# Three Helices Against Galactoside O-Acetyltransferase

The target is galactoside O-acetyltransferase from Candidatus Peregrinibacteria, possibly one domain of the full protein. Enzymes of this family move an acetyl group from acetyl-CoA onto galactosides.

Target sequence: MPPSGLKSRLYGWSGIQIGKRVHLSPGVYIADGYRSNLVELQDQCVLSPYVVLVPSSHPNTSFLAEKWQVSKRAKITIGRGAWVGAGAVILPGVTVGEGAIIGANAVVRSDVAPYEIAAGVPAKRVGDVRDKPQVQS

The site is mostly loops. Tyr29, Tyr50, Phe63 and Trp68 offer aromatic surface; Val70, Leu91, Val107, Val121 and Pro122 offer greasy surface. Lys7, on a helix, and Arg109 add positive charge, while Gly27, Tyr50 and Gly87 have backbone groups open to hydrogen bonds.

The binder is an 89-residue minibinder of three helices.

Starting binder sequence: SLSLEEERAYQQSLETQRRMFEEIPAAFPLVSPEVVEAGRRSVERAIAAAEAAPGPEEKERAFNRVREVGADFFILAEALHEEERRRRQ

Computed backbone of the complex, before any changes:
């Protein structure tokens, strides 16, 4: 049985706010533990295969729990028309702005401005969608 | 079939997790080598479990855990790096 792109149809209940025409590819995962009211996916945003949204994190390995009590829980918002590249990881509290593009496999720890292009680990601004030269497609 | 394409994407995602993990120490260089090694072992254990998972449902859960462990380590590494950076100011 394949990793499912069908999970998007189940995320419309109990607190995940999913707008119209949101595209959720196979393998998209929300690491929310007990609470699912920490994610908003606005209209027309696209989550490519194996994107992970981590609105809550509580390290549960013995070495992490023993020495450092580091946990984070904060809402993630994927803005209208934003495109999140395959395998990207969106960390707690991040807003990906309207029309922004997140590069494949990026790890996004801070907000991405509208129409910004961000890539890398940790993700950094690499451009703006509106500044790209027009090319014949 | 879709399952063949999904299997390739899954395997590529595992390899990407290994590469991302190896990039974390470069991103957060003030984290001690002991912490980095513990994180590496945790991520590798999670990957091994995903590679050994016997069926599609177990494999999906194991891969979700790989991504959780990776994210947890990234969050820890960033916190420790920032704390050390502030201490040195």
């Amino acid at each position: 049985m394949p990793p499912s792109g069908l999970k998007s149809r189940l995320y419309g209940w109990s607190g995940i706010q999913i707008g119209k025409r949101v595209h959720l590819s196979p393998g998209v995962y929300i690491a929310d533990g007990y609470r699912s009211n920490l994610v908003e996916l606005q209209d027309q945003c696209v989550l490519s295969p194996y994107v992970v949204l981590v609105p809550s994190s509580h390290p549960n390995t013995s070495f992490l729990a023993e020495k450092w009590q580091v946990s984070k829980r904060a809402k993630i918002t994927i803005g209208r028309g934003a495109w999140v590249g395959a395998g990207a990881v969106i960390l707690p509290g991040v807003t990906v702005g309207e029309g922004a593009i997140i590069g494949a496999n990026a790890v996004v720890r801070s907000d991405v401005a509208p129409y910004e292009i961000a890539a890398g680990v940790p993700a950094k601004r690499v451009g703006d969608v509106r500044d790209k030269p027009q090319v014949q497609s | 079939s879709l399952s063949l394409e999904e299997e390739r994407a899954y395997q590529q995602s595992l390899e990407t997790q290994r590469r991302m993990f190896e990039e974390i120490p470069a991103a957060f260089p003030l984290v001690s080598p002991e912490v980095v090694e513990a994180g590496r072992r945790s991520v590798e254990r999670a990957i091994a479990a995903a590679e050994a998972a016997p069926g599609p449902e177990e494999k999906e859960r194991a891969f979700n855990r790989v991504r959780e462990v990776g994210a947890d380590f990234f969050i820890l590494a960033e916190a420790l790096h920032e704390e050390e950076r502030r201490r040195r100011q």

In the starting model, helix 3 does much of the work. The binder's Arg67 hydrogen-bonds to the backbone of target Gly27 and Tyr50, Glu78 forms a salt bridge with Arg109, and Phe74 sits against Leu91, Val107 and Val121. Helix 1 adds contacts with Tyr50, Asn105 and Val107.

The structures are modelled, and every effect on binding comes from a computed interface score, not an experiment. Each variant is compared with the baseline, the best design so far.

## T16Q, R19L, M20R, A49R

Q: Three mutations fall on helix 1 and one, A49R, on helix 2. M20R trades a greasy side chain for a long, charged one. What happens to the modelled interaction?

A: It gets stronger, and this variant becomes the baseline. Met20 lies against the target's Val107 and Val121; Arg20 keeps both contacts and adds a hydrogen bond to the backbone of Gly87. Residue 16 stays against Asn105 as Thr or Gln. Positions 19 and 49 have no steady target contact before or after, and Ala9 loses Tyr50. The new hydrogen bond probably helps, but four mutations arrive together, so none earns the credit alone.

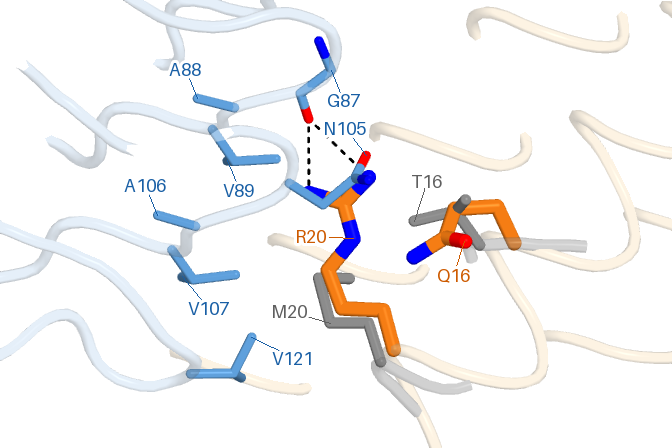
Close-up of M20R and T16Q, with the old side chains gray, the new ones orange and target residues including Gly87, Asn105, Val107 and Val121 blue. In every panel, a dashed line is a polar contact in that particular model; only those that persist from model to model count as bonds in the text.

## F74V, L80Y

Q: Both mutations are on helix 3. One shrinks an aromatic ring to a small branched side chain; the other puts a ring in place of Leu. Does the surface accept them?

A: The predicted interaction becomes much weaker, and the baseline stays. In the baseline, Phe74 covers target residues Leu91, Val107, Arg109, Val121 and Pro122, while Leu80 rests on Trp68. The variant has no reliable modelled placement, so its new contacts can't be read. Val is likely too small to fill the space Phe74 occupies, though L80Y may share the blame.

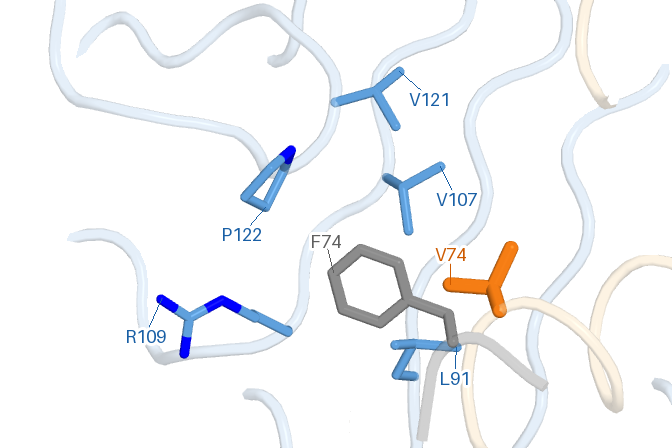
Close-up of F74V beside target residues Leu91, Val107, Arg109, Val121 and Pro122.

## E23D, R67L

Q: E23D shortens an acid on helix 1. R67L, on helix 3, removes a positive charge. How does the variant compare with the baseline?

A: Far worse, by the prediction, so the baseline is kept. Arg67 hydrogen-bonds to the backbone of target Gly27 and Tyr50 and lies against Val52; Glu23 rests on Val121. No trustworthy pose shows what replaces these contacts. Leu cannot make Arg67's side-chain hydrogen bonds, a plausible reason for the loss, but the two mutations are not separated.

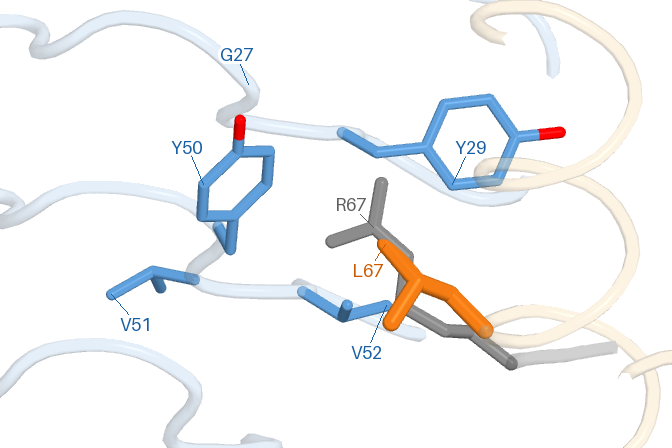
Close-up of R67L near target residues Gly27, Tyr29, Tyr50, Val51 and Val52.

## N64Y, D72Q, I75L, E78D

Q: Four helix 3 positions change at once: a polar residue becomes aromatic, an acid becomes neutral, a greasy residue changes shape and another acid gets shorter. Can the interface absorb all this?

A: Not in the model: the interaction is much weaker, and the baseline is unchanged. There, Asn64 touches target Tyr29, Asp72 hydrogen-bonds to Ser57 and sits on Pro59, Ile75 covers Leu91 and Pro92, and Glu78 pairs with Arg109. The variant's placement is too uncertain to show which contacts survive. Disturbing four contact positions together may be the problem, and no single culprit can be named.

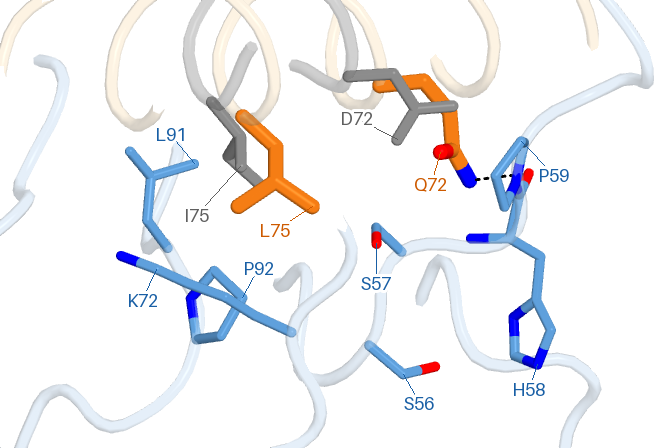
Close-up of I75L and D72Q around target residues Ser57, Pro59, Leu91 and Pro92.

## D72E, F73L

Q: On helix 3, D72E keeps the negative charge but lengthens the side chain, and F73L swaps a ring for a smaller greasy group. Is keeping the charge enough?

A: The modelled interaction gets weaker, though not drastically, and the baseline stands. Asp72 has both a hydrogen bond to target Ser57 and contact with Pro59; Glu72 keeps only Pro59. Residue 73 goes from no steady contact to a faint one with Leu64. Ala27 and Phe28 gain contacts with Pro122 and Arg109, while Phe74 loses Pro122. The extra length of Glu may cost the Ser57 bond, but F73L clouds the reading.

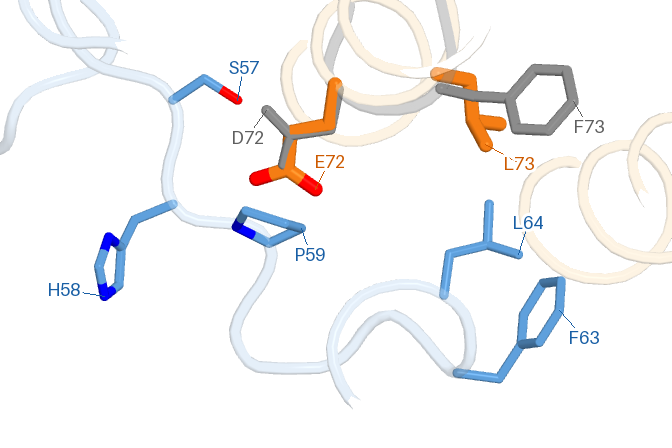
Close-up of D72E and F73L, with target residues Ser57, Pro59, Phe63 and Leu64 among those drawn.

## A27D, A71S, L76A, E83N

Q: One mutation puts a charge near the end of helix 1. The other three, on helix 3, add a hydroxyl, trim a Leu and neutralize an acid. What is the result?

A: Computed binding falls sharply, so this variant is set aside. In the baseline, Ala27 lightly touches target Val121 and Pro122, Ala71 sits on Val54, Leu76 covers Trp68 and Val70, and Glu83 grazes Trp68. The new arrangement is not modelled with confidence. Charge beside greasy residues and a smaller side chain at 76 are both likely costs, but their shares are unknown.

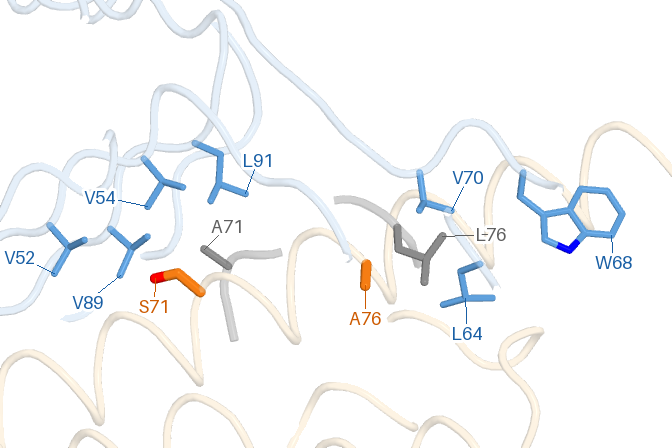
Close-up of L76A and A71S near target residues Val54, Leu64, Trp68 and Val70.

## Q16F, E78D

Q: Q16F places a ring on helix 1 where a polar side chain was. E78D shortens an acid on helix 3. Do the local contacts survive, and does binding?

A: The predicted interaction weakens, and the baseline remains. Yet the local contacts do survive: Phe16 still meets target Asn105, and Asp78 still pairs with Arg109. The binder shifts, however. Asp72 loses Pro59 and Phe74 loses Leu91 and Pro122, while Leu76 gains Leu64 and Glu82 gains a salt bridge with Arg109. The lost contacts may outweigh the gains; which mutation causes the shift is unclear.

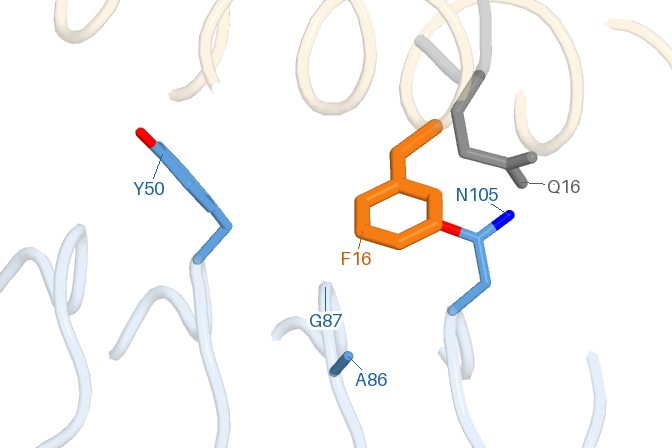
Close-up of Q16F with target residues Tyr50, Ala86, Gly87 and Asn105.

## A38W, E60Y, D72H, E78Y

Q: A38W enlarges a small helix 2 residue. On helix 3, three acids give way to aromatic side chains. Does more ring surface help?

A: No, the modelled interaction is far weaker, and the baseline holds. Ala38 rests on target Phe63, Asp72 bonds to Ser57 and touches Pro59, and Glu78 pairs with Arg109; Glu60 has no steady contact in this baseline. No dependable pose follows the changes. Losing the negative charge opposite Arg109 is a likely cost, with the bulk of Trp38 another possibility.

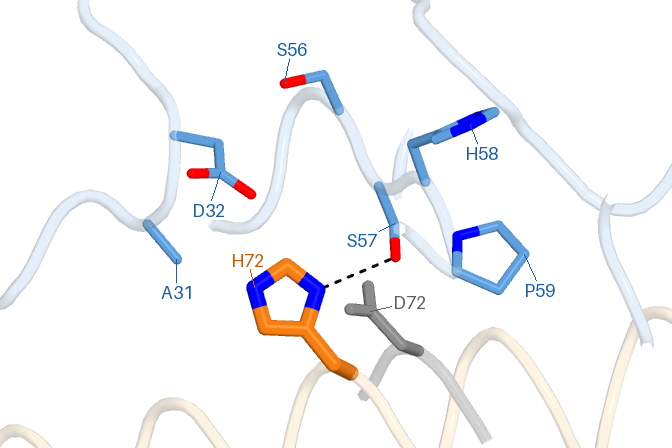
Close-up of D72H near target residues Ser57, His58 and Pro59.

## R20S, E23Q, A38M, I75V

Q: R20S cuts a long charged side chain short, and E23Q neutralizes an acid, both on helix 1. A38M lengthens a helix 2 residue, and I75V trims one on helix 3. Which way does the balance tip?

A: Toward weaker predicted binding, so the baseline stays. Arg20 bonds to the backbone of target Gly87 and covers Val107 and Val121; Ser20 keeps only Val121. Residue 23 stays on Val121 and residue 38 on Phe63. Val75 holds Pro92 but exchanges Leu91 for Ser57. Ala27 and Leu76 gain contacts with Pro122 and Leu64. The short reach of Ser20 is a reasonable suspect, though not an isolated one.

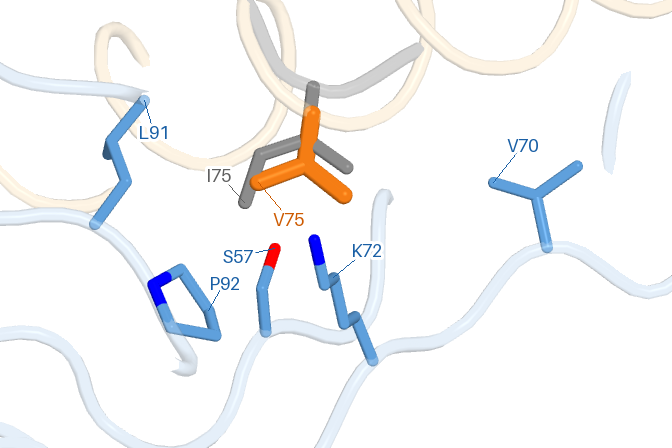
Close-up of I75V near target residues Ser57, Leu91 and Pro92.

## Q16D, R20G, A38D, E68F

Q: Helix 1 gains an acid at 16 and loses its side chain at 20. Helix 2 gains an acid at 38, and on helix 3 an acid becomes a ring. What does the prediction say?

A: Binding is predicted to be much weaker, with no change of baseline. The earlier contacts are Gln16 with target Asn105, Arg20 with Gly87, Val107 and Val121, Ala38 with Phe63, and Glu68 with Tyr29 and Ala31, including a hydrogen bond to Tyr29. The variant's own pose is unreliable. Gly20 has no side chain to replace Arg20's contacts, and Asp38 would set a charge by an aromatic ring; either could hurt.

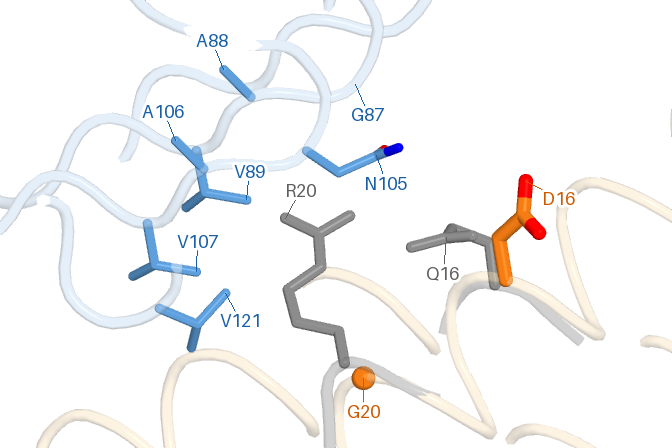
Close-up of R20G and Q16D, the variant laid onto the earlier design's pose, with target residues Gly87, Asn105, Val107 and Val121.

## E60D, D72N

Q: Two light changes on helix 3: E60D shortens an acid, and D72N removes a charge while keeping a similar size. Are they harmless?

A: Not quite; the modelled interaction gets weaker and the baseline is retained. Asp60 gains a hydrogen bond to target Ser4, where Glu60 had no steady contact. Asn72 keeps the bond to Ser57 but loses Pro59. Elsewhere Leu76 gains Leu64 and Gln16 loses Asn105. The contacts are mixed and do not clearly explain the result.

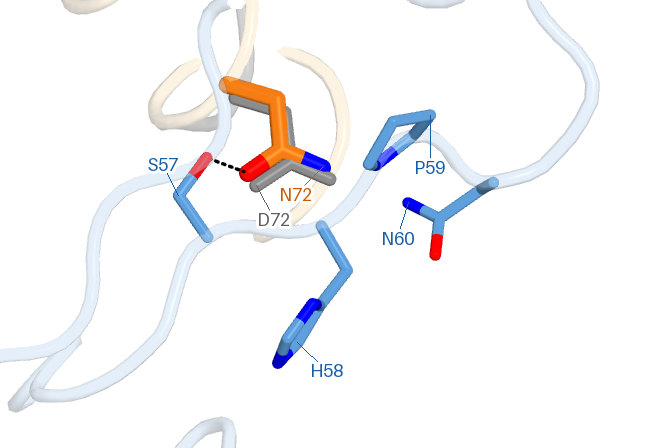
Close-up of D72N with target residues Ser57, His58, Pro59 and Asn60.

## A27P, V35Y, A38K, F74L

Q: Pro enters helix 1, Tyr and Lys enter helix 2, and a helix 3 ring becomes Leu. Does the binder keep its grip?

A: The model says it largely loses it: binding is far weaker, and the baseline remains. Ala27 lightly touches target Val121 and Pro122, Val35 meets Leu64, Ala38 meets Phe63, and Phe74 spans Leu91, Val107, Arg109, Val121 and Pro122. What replaces them cannot be read confidently. Leu lacks the ring of Phe74, a possible cost, but the other three changes are just as much in play.

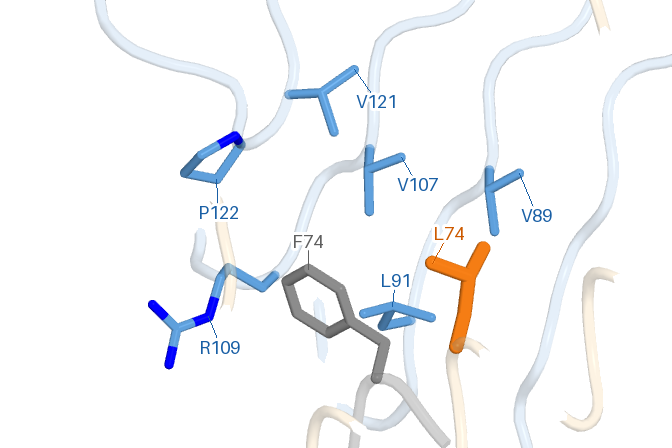
Close-up of F74L among target residues Leu91, Val107, Arg109, Val121 and Pro122.

## I24Y, A27V

Q: Both mutations are late in helix 1. I24Y brings a ring with a hydroxyl, and A27V adds a little greasy bulk. What follows?

A: The predicted interaction gets stronger, and this variant becomes the new baseline. Val27 sits firmly on target Pro122, where Ala27 only grazed it and Val121. Tyr24 makes a faint contact with Val121. Helix 1 also gains Glu6 on Pro26, and Ala9 and Tyr10 on Tyr50, while Glu78 no longer lies against Arg109. More greasy surface near Pro122 likely helps, but the pair is untested separately.

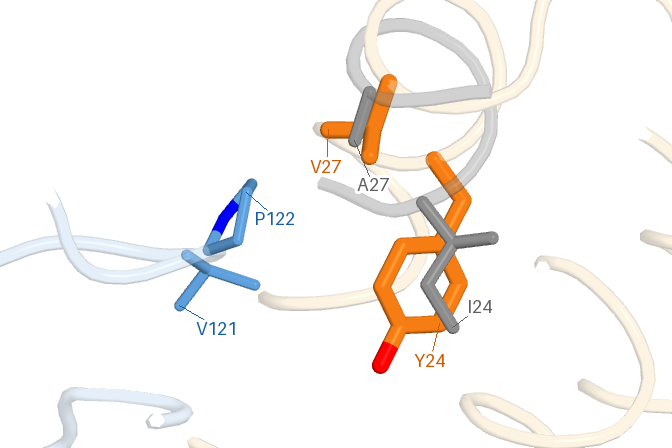
Close-up of A27V and I24Y with target residues Val121 and Pro122.

## A9V, A38L, R67Y, L80Y

Q: Two Ala residues, on helices 1 and 2, grow into larger greasy ones. On helix 3, Arg and Leu both become Tyr. Does the new baseline improve?

A: No, modelled binding drops heavily, and the baseline keeps its place. Arg67's hydrogen bonds to the backbone of target Gly27 and Tyr50 vanish, leaving Tyr67 on Val52 alone. Leu38 loses Phe63. Val9 adds Pro49 to its Tyr50 contact, and Tyr80 adds Leu64 to Trp68. Glu6 and Phe63 lose Pro26 and Tyr50, while Leu76 gains Leu64. The lost Arg67 bonds probably matter, though they are not the only change.

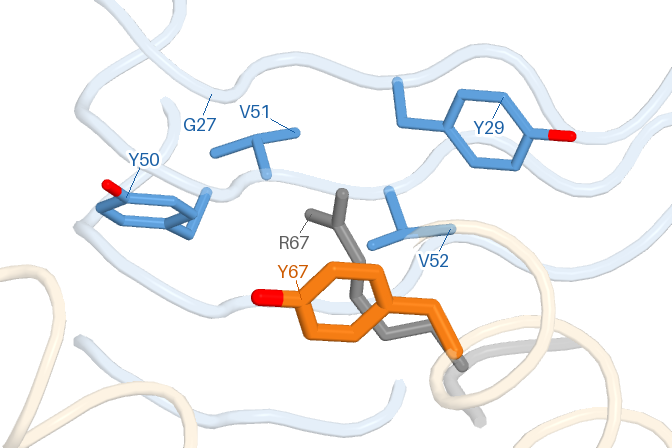
Close-up of R67Y near target residues Gly27, Tyr29, Tyr50 and Val52.

## E68M, A71S

Q: Two helix 3 residues swap character: an acid becomes greasy, and a small greasy residue gains a hydroxyl. Which matters more, contact or polarity?

A: The variant is predicted to bind much more weakly, so the baseline stands. Met68 still covers target Tyr29 and Ala31 but lacks Glu68's hydrogen bond to Tyr29. Ser71 has only light contact with Val54, Val89 and Leu91, where Ala71 sat firmly on Val54. Glu6 and Tyr10 also lose Pro26 and Tyr50. The missing polar bond is a likely factor, but A71S cannot be excluded.

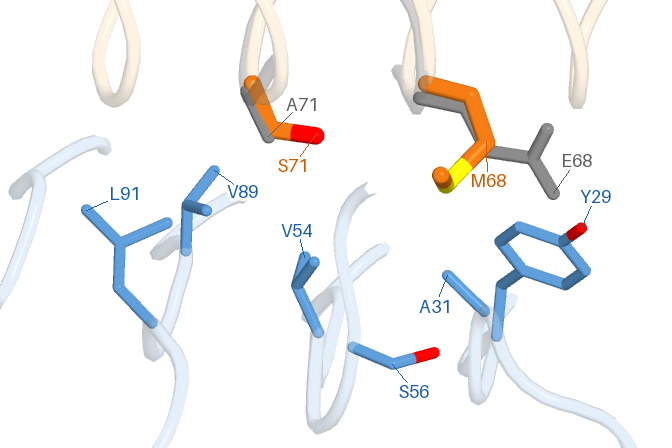
Close-up of E68M and A71S with target residues Tyr29, Ala31, Val54 and Leu91.

## D72N, A79E

Q: On helix 3, D72N returns without E60D, now beside A79E, which adds a negative charge. Does the new company change the picture?

A: The modelled interaction is essentially level with the baseline, which stays in place. Asn72 contacts target Ser57 and hydrogen-bonds to the backbone of His58, in place of Asp72's bond to Ser57 and contact with Pro59. Glu79 keeps Val70 and adds a salt bridge with Lys72. Phe73 and Leu76 both gain Leu64. The new charge pair may offset a cost elsewhere, but the contacts don't settle it.

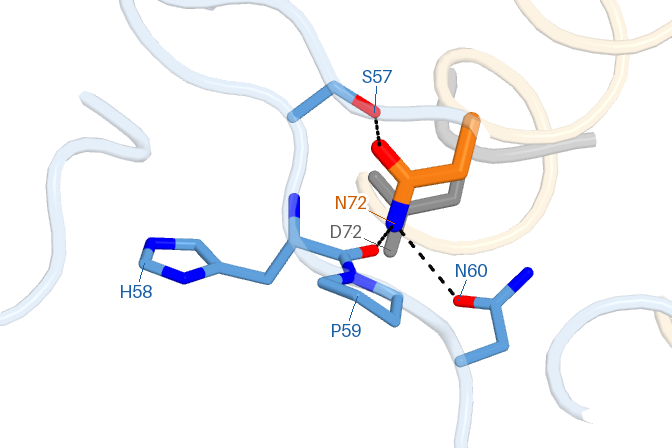
Close-up of D72N with target residues Ser57, His58, Pro59 and Asn60.

## V27L, N64S, A71V, D72G

Q: V27L lengthens a greasy residue on helix 1. On helix 3, N64S and D72G trim polar side chains, and A71V adds bulk. Does the surface tolerate the mix?

A: The prediction is much weaker binding, and the baseline is not replaced. Val27 sits on target Pro122, Asn64 on Tyr29 and Ala71 on Val54, while Asp72 bonds to Ser57 and touches Pro59. No firm pose shows the new contacts. Gly72 has no side chain to bond with Ser57, one probable loss among four changes.

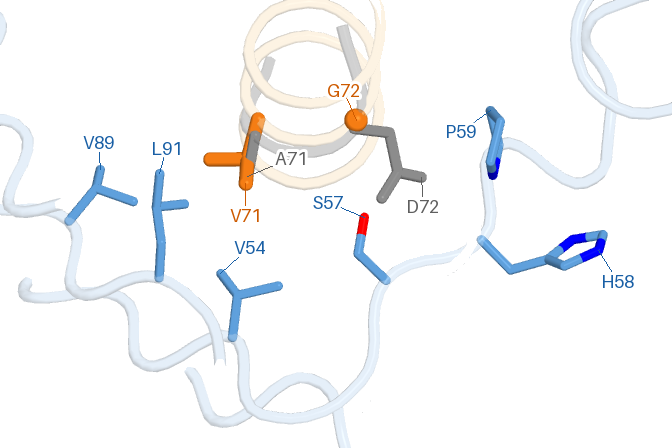
Close-up of A71V and D72G with target residues Val54, Ser57, Pro59 and Leu91.

## The Best Design

The best design is the I24Y, A27V variant, which also carries T16Q, R19L, M20R and A49R. Its modelled interaction is far stronger than the starting design's, and its predicted pose is confident.

Final binder sequence: SLSLEEERAYQQSLEQQRLRFEEYPAVFPLVSPEVVEAGRRSVERAIARAEAAPGPEEKERAFNRVREVGADFFILAEALHEEERRRRQ

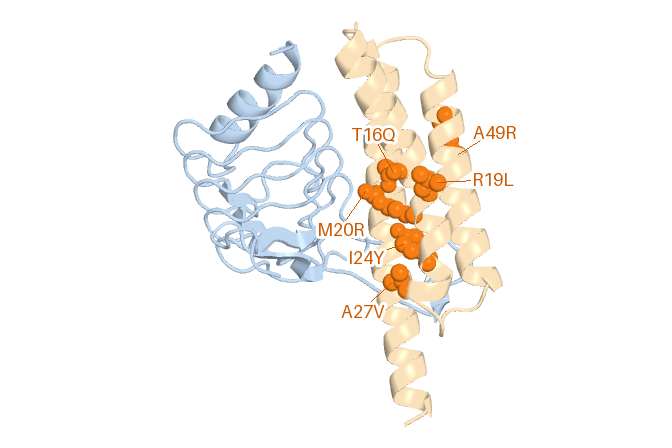
The whole final complex, with the target pale blue, the binder pale orange and the side chains that differ from the start shown as orange spheres.

## What This Target Wants From a Binder

The predictions favor a helix 3 that mixes polar anchors with greasy cover. Position 67 wants Arg, for its bonds to the backbone of target Gly27 and Tyr50; the variants with Leu or Tyr there both fall far behind. Position 68 favors Glu, which bonds to Tyr29, over Phe or Met. An acid at 78 suits Arg109: Asp can keep the salt bridge, but no variant carrying it wins. At 72, Asp serves well beside Ser57 and Pro59; Asn is the closest substitute, level in one pairing and weaker in another.

For greasy cover, Phe74 is favored over Val or Leu against Leu91, Val107 and Pro122. Leu76 and Leu80 suit the Val70 and Trp68 area, and small Ala71 suits Val54. On helix 1, long Arg20 reaches the Gly87 backbone while covering Val107 and Val121, and the variants with Ser or Gly there do worse. Val27 suits Pro122, while variants with Asp, Pro or Leu at that position lose ground. Ala38, on helix 2, has no better replacement among the five tried.

What the predictions advise against is trimming Phe74, removing the polar groups at 67 and 68, or placing acids beside greasy patches. Most of these mutations were tried in company, so each preference is a lead to test singly, not a settled rule.